The target is a blue (type 1) copper domain-containing protein from Notoacmeibacter, or possibly one domain of it.

Target sequence: MTRALKTLRRGRLQIWLAALVFLAAPGAQTAKADSISVDQITDLSAKGARTMFRFAPELVRIDAGGTIEIRNSVRGHTVHSIPELWPADAPPVAISYRPSAVVRFTESGLYGLTCKRHGVYGMVMLVLVGDAESPDDLNDRIEAAKLSDDARQKLKSIAAGGGLLD

Starting binder sequence: SSPVVVDVSEGVVVDDETEYQRRIDRVKARMPREAYELIVEFLKEVLGPDRVTPEDVDDLAIEIMDALERQ

Folding the sequences together gives this model.
């Protein structure tokens, strides 16, 4: 019996310790590409709700016609469009209860996504598609979004970190 | 399993609640009751006692069981 297995059998808390090792998220990726993977994460090392639930990466740049593979091993996270951060002519997105989905974005523009259940804590992301530049009014759109204060603050942080607010 | 491929230009609504519920049922049949109690207490500490939903508990139970099965 390996030392790791003995540790897992010594107490009921040890079941979740193994999950903590598996759930450690890698760093964000923002490279422009044809296809990017995005994980929907539940972080068991988090000290509060604001850091427990997130997309990784939180900012994605892809070519028009490119795809995002959204992976949700537990299926409890969702992918929903943020109406105020969505091209006006594009129809909405609502993906629930899937282990994964591949989403193709054919039209250039800025797209905001949230988890319906955990968006209230700041589980949000941005996708910049094609040669689109950040909208001049992005900060105003974020402030106008019908989201919690935590979600709006997170979107501003993501946008600022990606240079989208200047 | 095969991922669903969707295109935003066509509109996207994908909902597979039935398979999700089957997965929850399988995990609940296998996980000890004491493990569920630990999950509840952990989530109360992180989310606050009034914000923990049954779905949050089920989601974490699935994540833990999947991680253990991959070892």
């Amino acid at each position: 019996m390996t030392r790791a297995l003995k540790t897992l059998r010594r107490g009921r808390l040890q079941i979740w310790l193994a999950a903590l090792v598996f759930l450690a998220a890698p760093g964000a990726q923002t490279a422009k590409a044809d296809s990017i993977s995005v994980d929907q994460i539940t972080d068991l090392s988090a000290k509060g709700a604001r850091t427990m639930f997130r997309f990784a990466p939180e900012l994605v740049r892809i070519d028009a016609g490119g795809t995002i593979e959204i992976r949700n091993s537990v299926r409890g996270h969702t992918v929903h469009s943020i109406p105020e951060l969505w091209p006006a002519d594009a129809p909405p997105v609502a993906i629930s209860y899937r282990p994964s989905a591949v989403v193709r974005f054919t039209e250039s523009g800025l797209y905001g996504l949230t988890c319906k259940r955990h968006g209230v804590y700041g589980m949000v992301m941005l996708v910049l598609v094609g040669d689109a530049e950040s909208p001049d009014d992005l900060n105003d759109r974020i402030e106008a979004a019908k989201l919690s204060d935590d979600a709006r603050q997170k979107l501003k942080s993501i946008a600022a970190g990606g240079g989208l607010l200047d | 399993s095969s991922p669903v491929v969707v295109d935003v230009s066509e509109g996207v609504v994908v909902d597979d609640e039935t398979e999700y519920q089957r997965r929850i049922d399988r995990v609940k049949a296998r996980m000890p009751r004491e493990a569920y109690e630990l999950i509840v207490e952990f989530l109360k500490e992180v989310l606050g006692p009034d914000r923990v939903t049954p779905e949050d508990v089920d989601d974490l139970a699935i994540e833990i069981m999947d991680a253990l099965e991959r070892q």

All structures and binding effects described here were computed, not measured.

## Trial 1: Position 16

Binder Asp16, a loop residue that formed a salt bridge with target Arg98, a backbone hydrogen bond with Ser96 and a contact with Tyr97, was changed to Asn. Predicted affinity hardly moved, and the starting sequence remained the working design. Asn lost the salt bridge but added a hydrogen bond to the target's Tyr97 backbone, perhaps an even exchange.

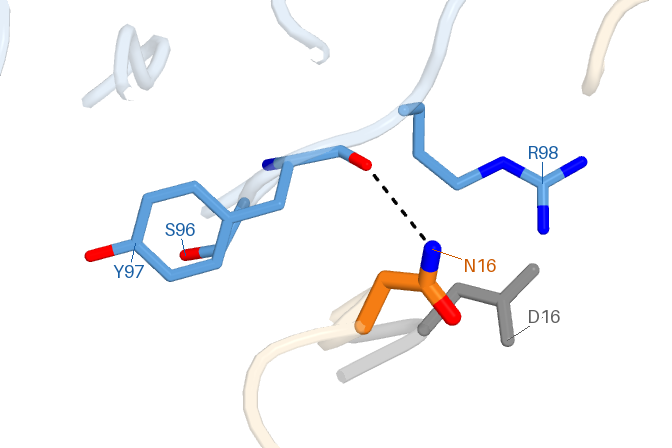
Asp16 to Asn near Ser96, Tyr97 and Arg98, with the old side chain gray, the new one orange and target residues blue. Here and below, any dashes link polar atoms that lie close in one sampled model; only those that persist from model to model count as bonds in the text.

## Trial 2: Positions 43 and 59

The binder's second helix received Leu43 to Met, and its third Asp59 to Leu. Leu43 had rested against target Met52, while Asp59 paired with Arg117. The calculation disfavored the combination, and it was dropped. Met43 kept its contact, and Leu59 lay against target Phe53, Gly76 and His118, which may not have repaid the lost salt bridge.

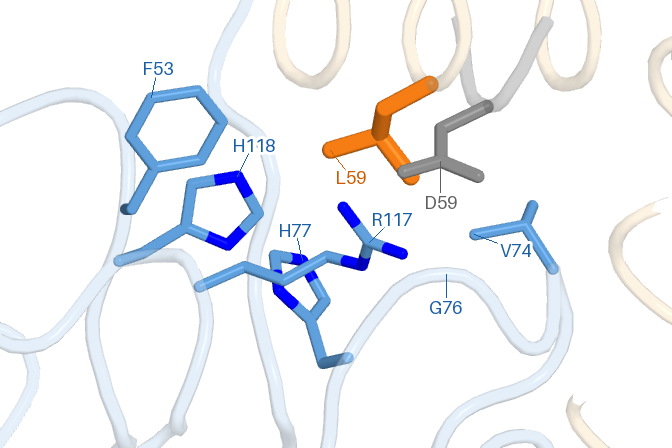
Asp59 to Leu with target Phe53, Gly76, Arg117 and His118.

## Trial 3: Positions 10 and 17

Two binder side chains were shortened, Glu10 to Asp in a loop and Glu17 to Asp in the first helix. They had grazed target Pro91 and leaned on Tyr97, respectively. Predicted affinity rose, and this became the working design. The contacts do not explain the gain: both positions kept their partners, while binder Asp16 lost its own.

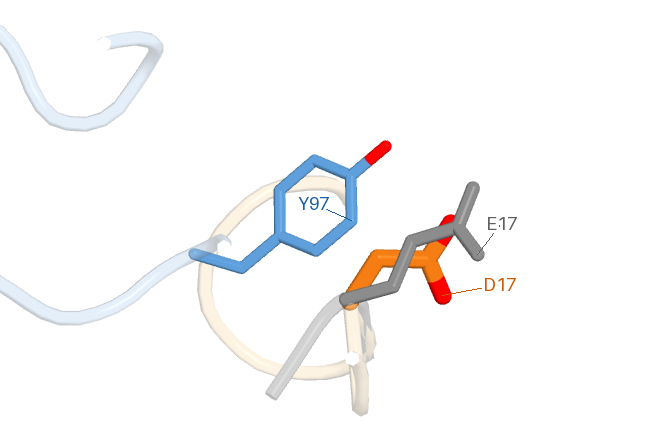
Glu17 to Asp beside target Tyr97.

## Trial 4: Position 67

Ala67 to Arg lengthened a third-helix binder residue that had no lasting target contact. The substitution was predicted to strengthen binding and was kept. Arg67 hydrogen-bonded to the backbone of target Thr42 and lay against Leu44, and this reach apparently outweighed the nearby positive charge of target Arg75. Elsewhere, binder Asp17 gained a salt bridge with target Lys116.

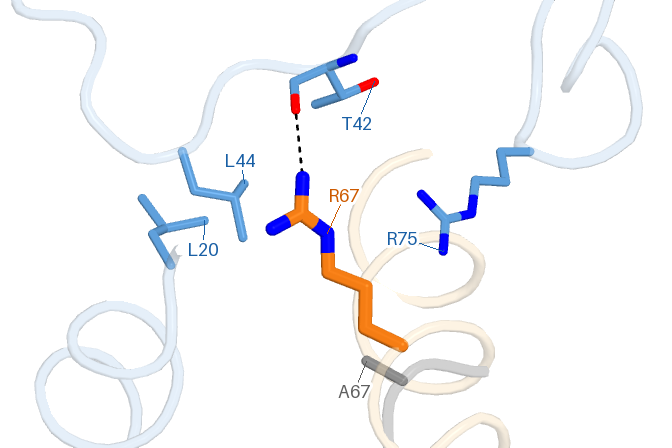
Ala67 to Arg with target Thr42, Leu44 and Arg75, the old binder overlaid on the new pose.

## Trial 5: Position 46

Binder Val46, in the second helix, touched target Ala46, Gly48 and Met52 and shared a backbone hydrogen bond with Ala49. Changing Val46 to Leu brought a large predicted loss, so Val stayed. Leu touched only target Lys47 and Gly48, and the hydrogen bond disappeared. The longer side chain probably could not nestle as closely into this loop.

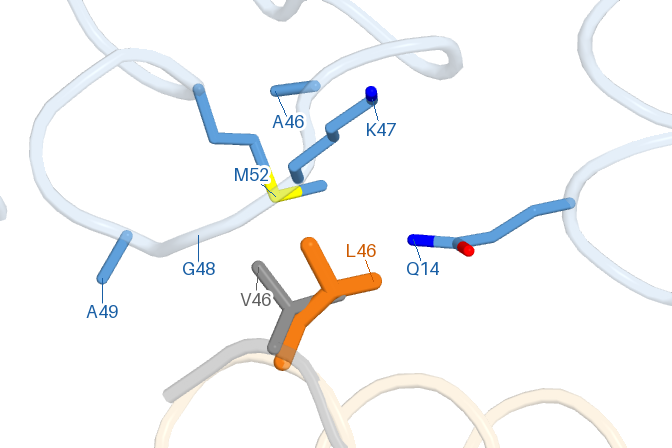
Val46 to Leu beside target Ala46, Lys47, Gly48, Ala49 and Met52.

## Trial 6: Position 6

The next substitution was Val6 to Tyr in the binder's first strand, where Val touched target Val103 and made backbone hydrogen bonds with Val102 and Arg104. The calculation showed no clear preference, and Val was retained. Tyr preserved that backbone pairing and settled against target Ala101, suggesting room for a larger residue that suits a strand.

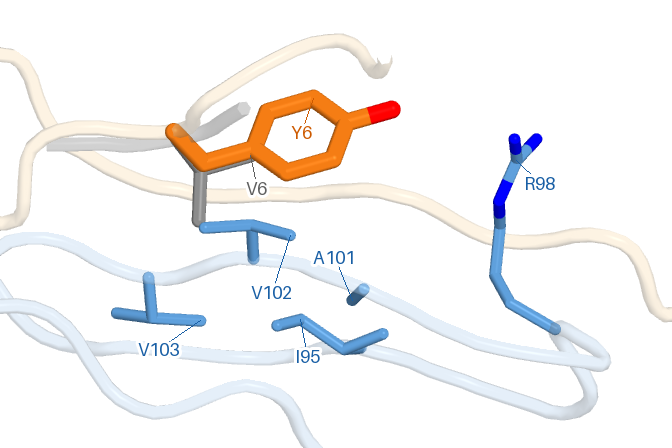
Val6 to Tyr with target Ala101, Val102 and Val103.

## Trial 7: Positions 17 and 31

Asp17 to Glu was combined with Met31 to Gln. Binder Asp17 had contacted target Tyr97 and Lys116, whereas Met31 sat in a loop with no stable target partner. Predicted affinity fell sharply, and neither was adopted. Glu17 kept Tyr97 but lost the Lys116 salt bridge, a plausible contributor. Gln31 made no lasting contact, so any effect it had was presumably indirect.

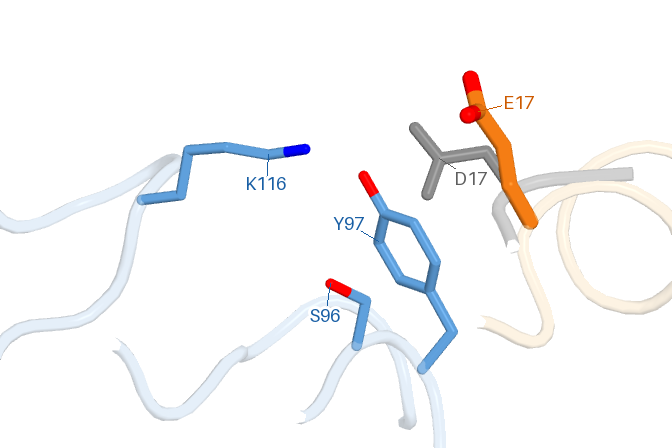
Asp17 to Glu near target Ser96, Tyr97 and Lys116.

## Trial 8: Positions 15 and 59

This trial paired Asp15 to Ala, in the binder's second strand, with Asp59 to Gly. Asp15 had engaged target His80, Ser96 and Lys116, and Asp59 had engaged Arg117 and His118. The pair was computed to be strongly unfavorable and was discarded. Ala15 only brushed Ser96, and Gly59 scarcely reached Arg117. Losing the salt bridges and hydrogen bonds probably mattered, and glycine may also have loosened the helix, but the two substitutions' shares cannot be separated.

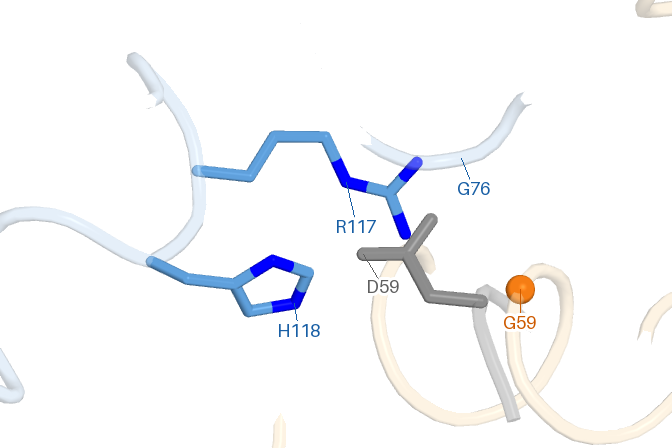
Asp59 to Gly with target Gly76, Arg117 and His118.

## Trial 9: Position 51

Arg51 to Glu reversed the charge of a binder loop residue that paired with target Asp150 and both touched and hydrogen-bonded to Tyr121. It was predicted to weaken binding greatly, leaving the working design unchanged. Glu made only glancing contact with Tyr121 and lost the salt bridge, as expected when an acid replaces the partner of another acid.

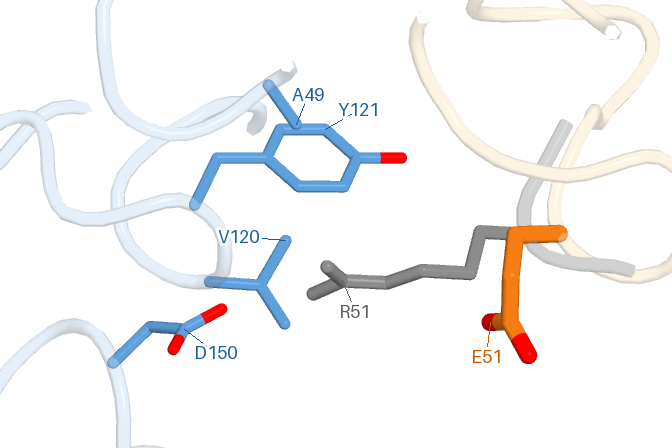
Arg51 to Glu near target Val120, Tyr121 and Asp150.

## Trial 10: Positions 7 and 70

Asp7 to Arg was tried with Arg70 to Ala. Binder Asp7, in the first strand, had a salt bridge with target Arg104, while Arg70 lay near the like charge of target Arg75. Predicted binding was about the same, and the pair was set aside. Arg7 still touched Arg104, and Ala70 had no persistent contact. Relief of one repulsion may have offset the lost attraction, or neither mattered much.

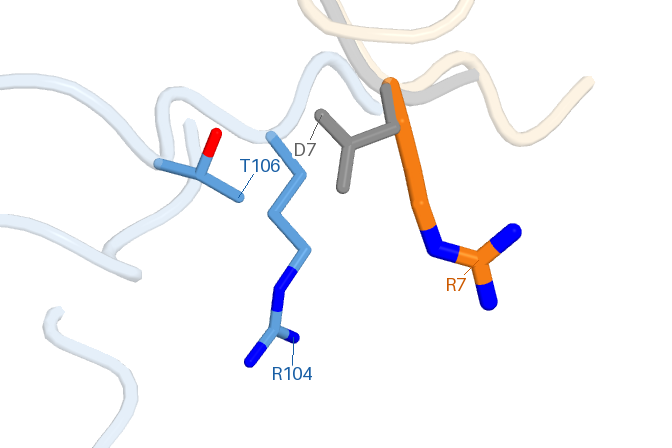
Asp7 to Arg with target Arg104 and Thr106.

## Trial 11: Position 66

In the binder's third helix, Asp66 to Ser removed a salt bridge partner of target Arg75. The computed effect was negligible, so Asp remained. Ser still rested against Arg75, which suggests that the charge pair contributed little.

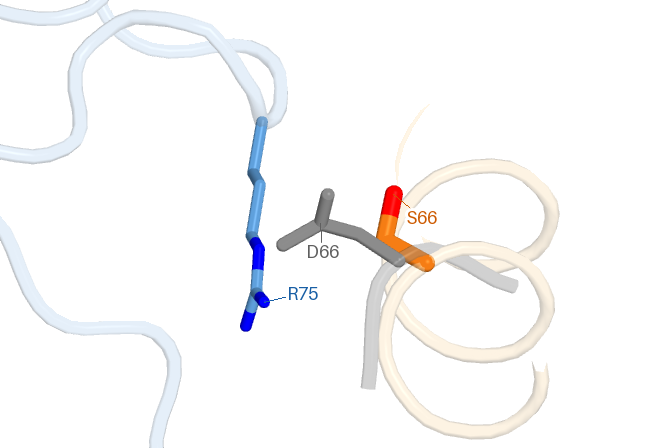
Asp66 to Ser beside target Arg75.

## Trial 12: Position 17

Asp17 to Glu was now made alone, at the binder position touching target Tyr97 and Lys116. It gave a predicted loss and was not kept. Glu again held Tyr97 without pairing with Lys116, so the shorter acid seems better placed. The loss was smaller than in trial 7, implying that Met31 to Gln had added a cost there.

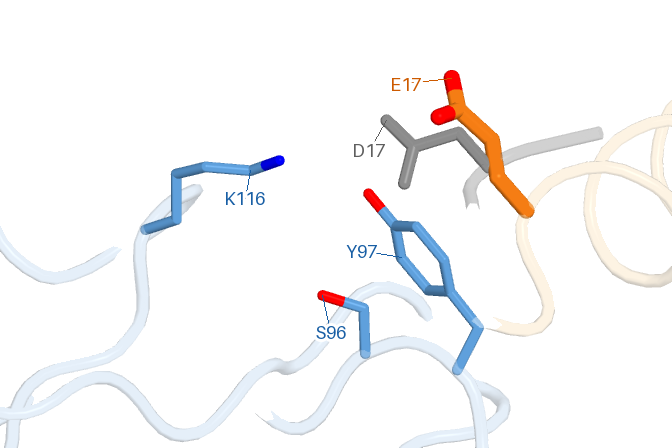
Asp17 to Glu with target Ser96, Tyr97 and Lys116.

## Trial 13: Positions 16 and 66

Asp16 to Asn was combined with Asp66 to Ala. By now binder Asp16 had no stable target contact, while Asp66 still paired with target Arg75. The calculation favored this variant, which became the working design. Asn16 hydrogen-bonded to the backbones of target Ser96 and Tyr97 and touched Arg98; Ala66, a good helix former, stayed against Arg75. Asn may have helped more than in trial 1 because this time it reattached a disengaged loop, though neither substitution was tested alone in this background.

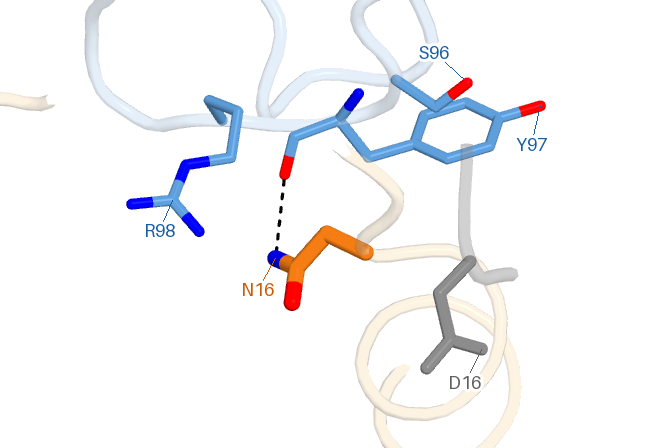
Asp16 to Asn with target Ser96, Tyr97 and Arg98, the old binder overlaid on the new pose.

## Trial 14: Positions 6 and 7

Val6 to Asp and Asp7 to Arg altered neighbors in the binder strand that ran along target Val102, Val103 and Arg104. Predicted affinity fell, and both were dropped. Asp6 lost the backbone pairing, Arg7 ended up near the like charge of target Arg98, and binder Val8 left target Trp86 and Val93. Aspartate is a poor strand former and may have loosened the whole segment.

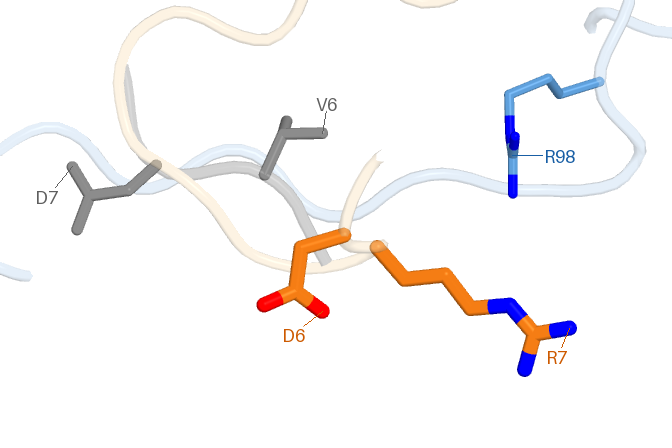
Val6 to Asp and Asp7 to Arg with target Arg98, the old binder overlaid on the new pose.

## Trial 15: Position 38

Leu38 to Ile changed a second-helix binder residue with no regular target contact. It was computed to be essentially neutral and was not carried forward. Ile found no steady partner either, consistent with a conservative change outside the main interface.

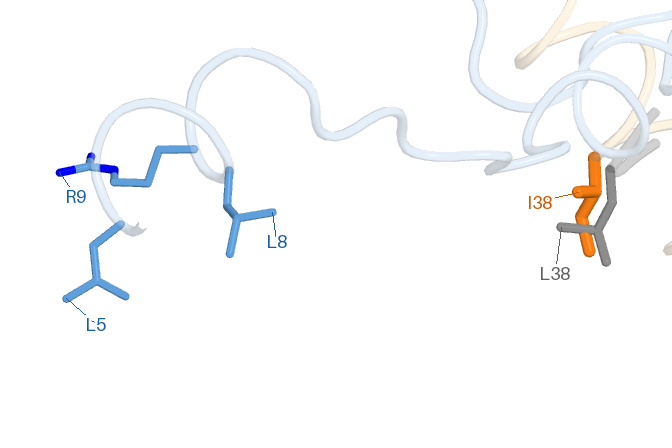
Leu38 to Ile with target Leu5, Leu8 and Arg9.

## Trial 16: Positions 6 and 9

Val6 to Asp was joined by Ser9 to Arg. Binder Val6 had paired with target Val102 and Arg104, while Ser9, in the following loop, skimmed Pro91 and Thr106. The calculation disfavored the variant, and the working design stood. The binder shifted on the target, with Asp6 only grazing Val102 and Arg9 grazing Arg104, again suggesting disrupted strand pairing.

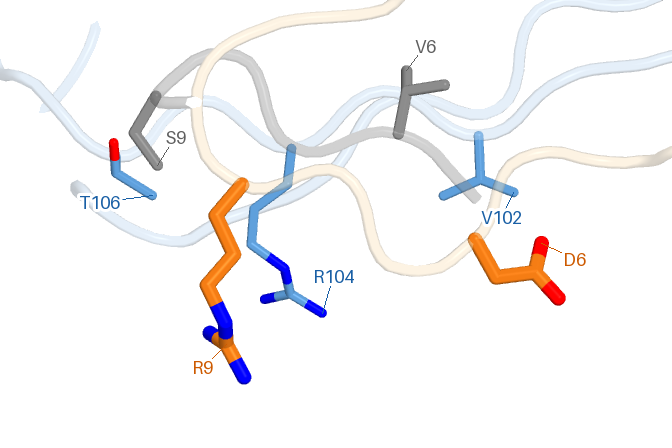
Val6 to Asp and Ser9 to Arg with target Val102, Arg104 and Thr106, the old binder overlaid on the new pose.

## Trial 17: Positions 6 and 30

Here Val6 to Asp, at the same strand pairing, came with Arg30 to Ala, at a first-helix binder position lacking steady target contact. The combination was predicted to weaken binding and was discarded. Neither new residue held the target, and binder Val4 lost its backbone hydrogen bond with target Val102. Although never tested alone, Asp6 is the likely common cause, since every variant containing it lost the pairing that Val and Tyr maintained.

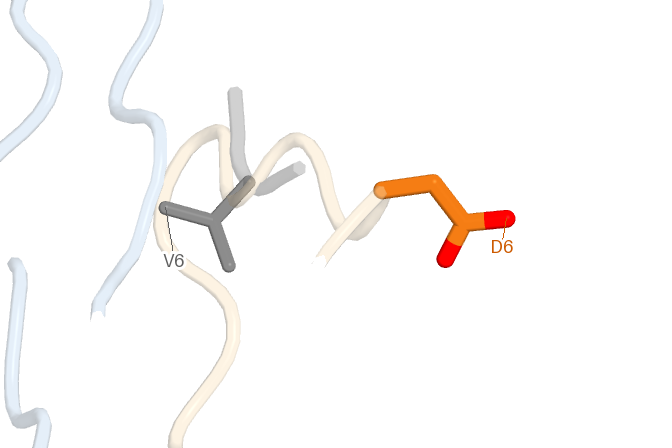
Val6 to Asp, the old binder overlaid on the new pose, with no target residue near enough to draw.

## What the predictions favor

The best design came from trial 13, with a confidently modelled interface and far stronger predicted binding than the start. It carried Glu10 to Asp, Asp16 to Asn, Glu17 to Asp, Ala66 and Arg67, the last two replacing Asp and Ala.

Final binder sequence: SSPVVVDVSDGVVVDNDTEYQRRIDRVKARMPREAYELIVEFLKEVLGPDRVTPEDVDDLAIEIMARLERQ

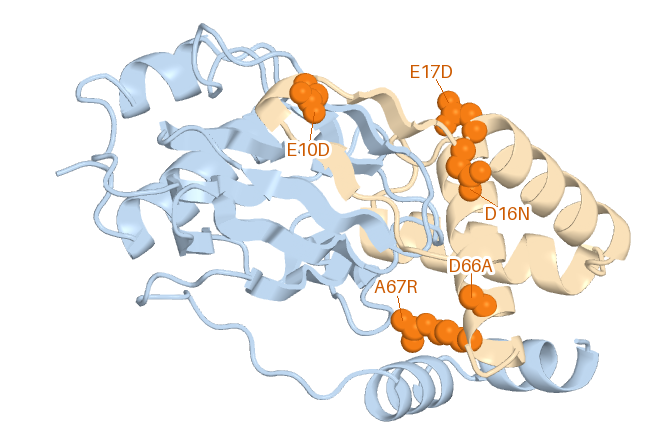
The final complex, with the target pale blue, the binder pale orange and side chains that differ from the start as orange spheres.

The predictions favored a binder that pairs its backbone with two target strands, at Val102 and Arg104 and at Ala94 and Ser96. Binder position 6 suited a strand former, Val or Tyr, while Val8 supplied hydrophobic contact with target Trp86, Val93 and Phe105. Asn16 and the short acid Asp17 fitted around target Tyr97 and Lys116.

Around the helices, the calculation preferred compact Val46 against the target loop containing Met52, positive Arg51 opposite target Asp150, and long Arg67 reaching target Thr42. Asp59 opposite target Arg117 appeared worth keeping, as did Asp15, although both were only changed alongside other residues. Binder position 66 needed no charge. The substitutions to avoid, by these predictions, are Asp at binder position 6, Glu at 17 or 51, Leu at 46, and probably Gln at 31.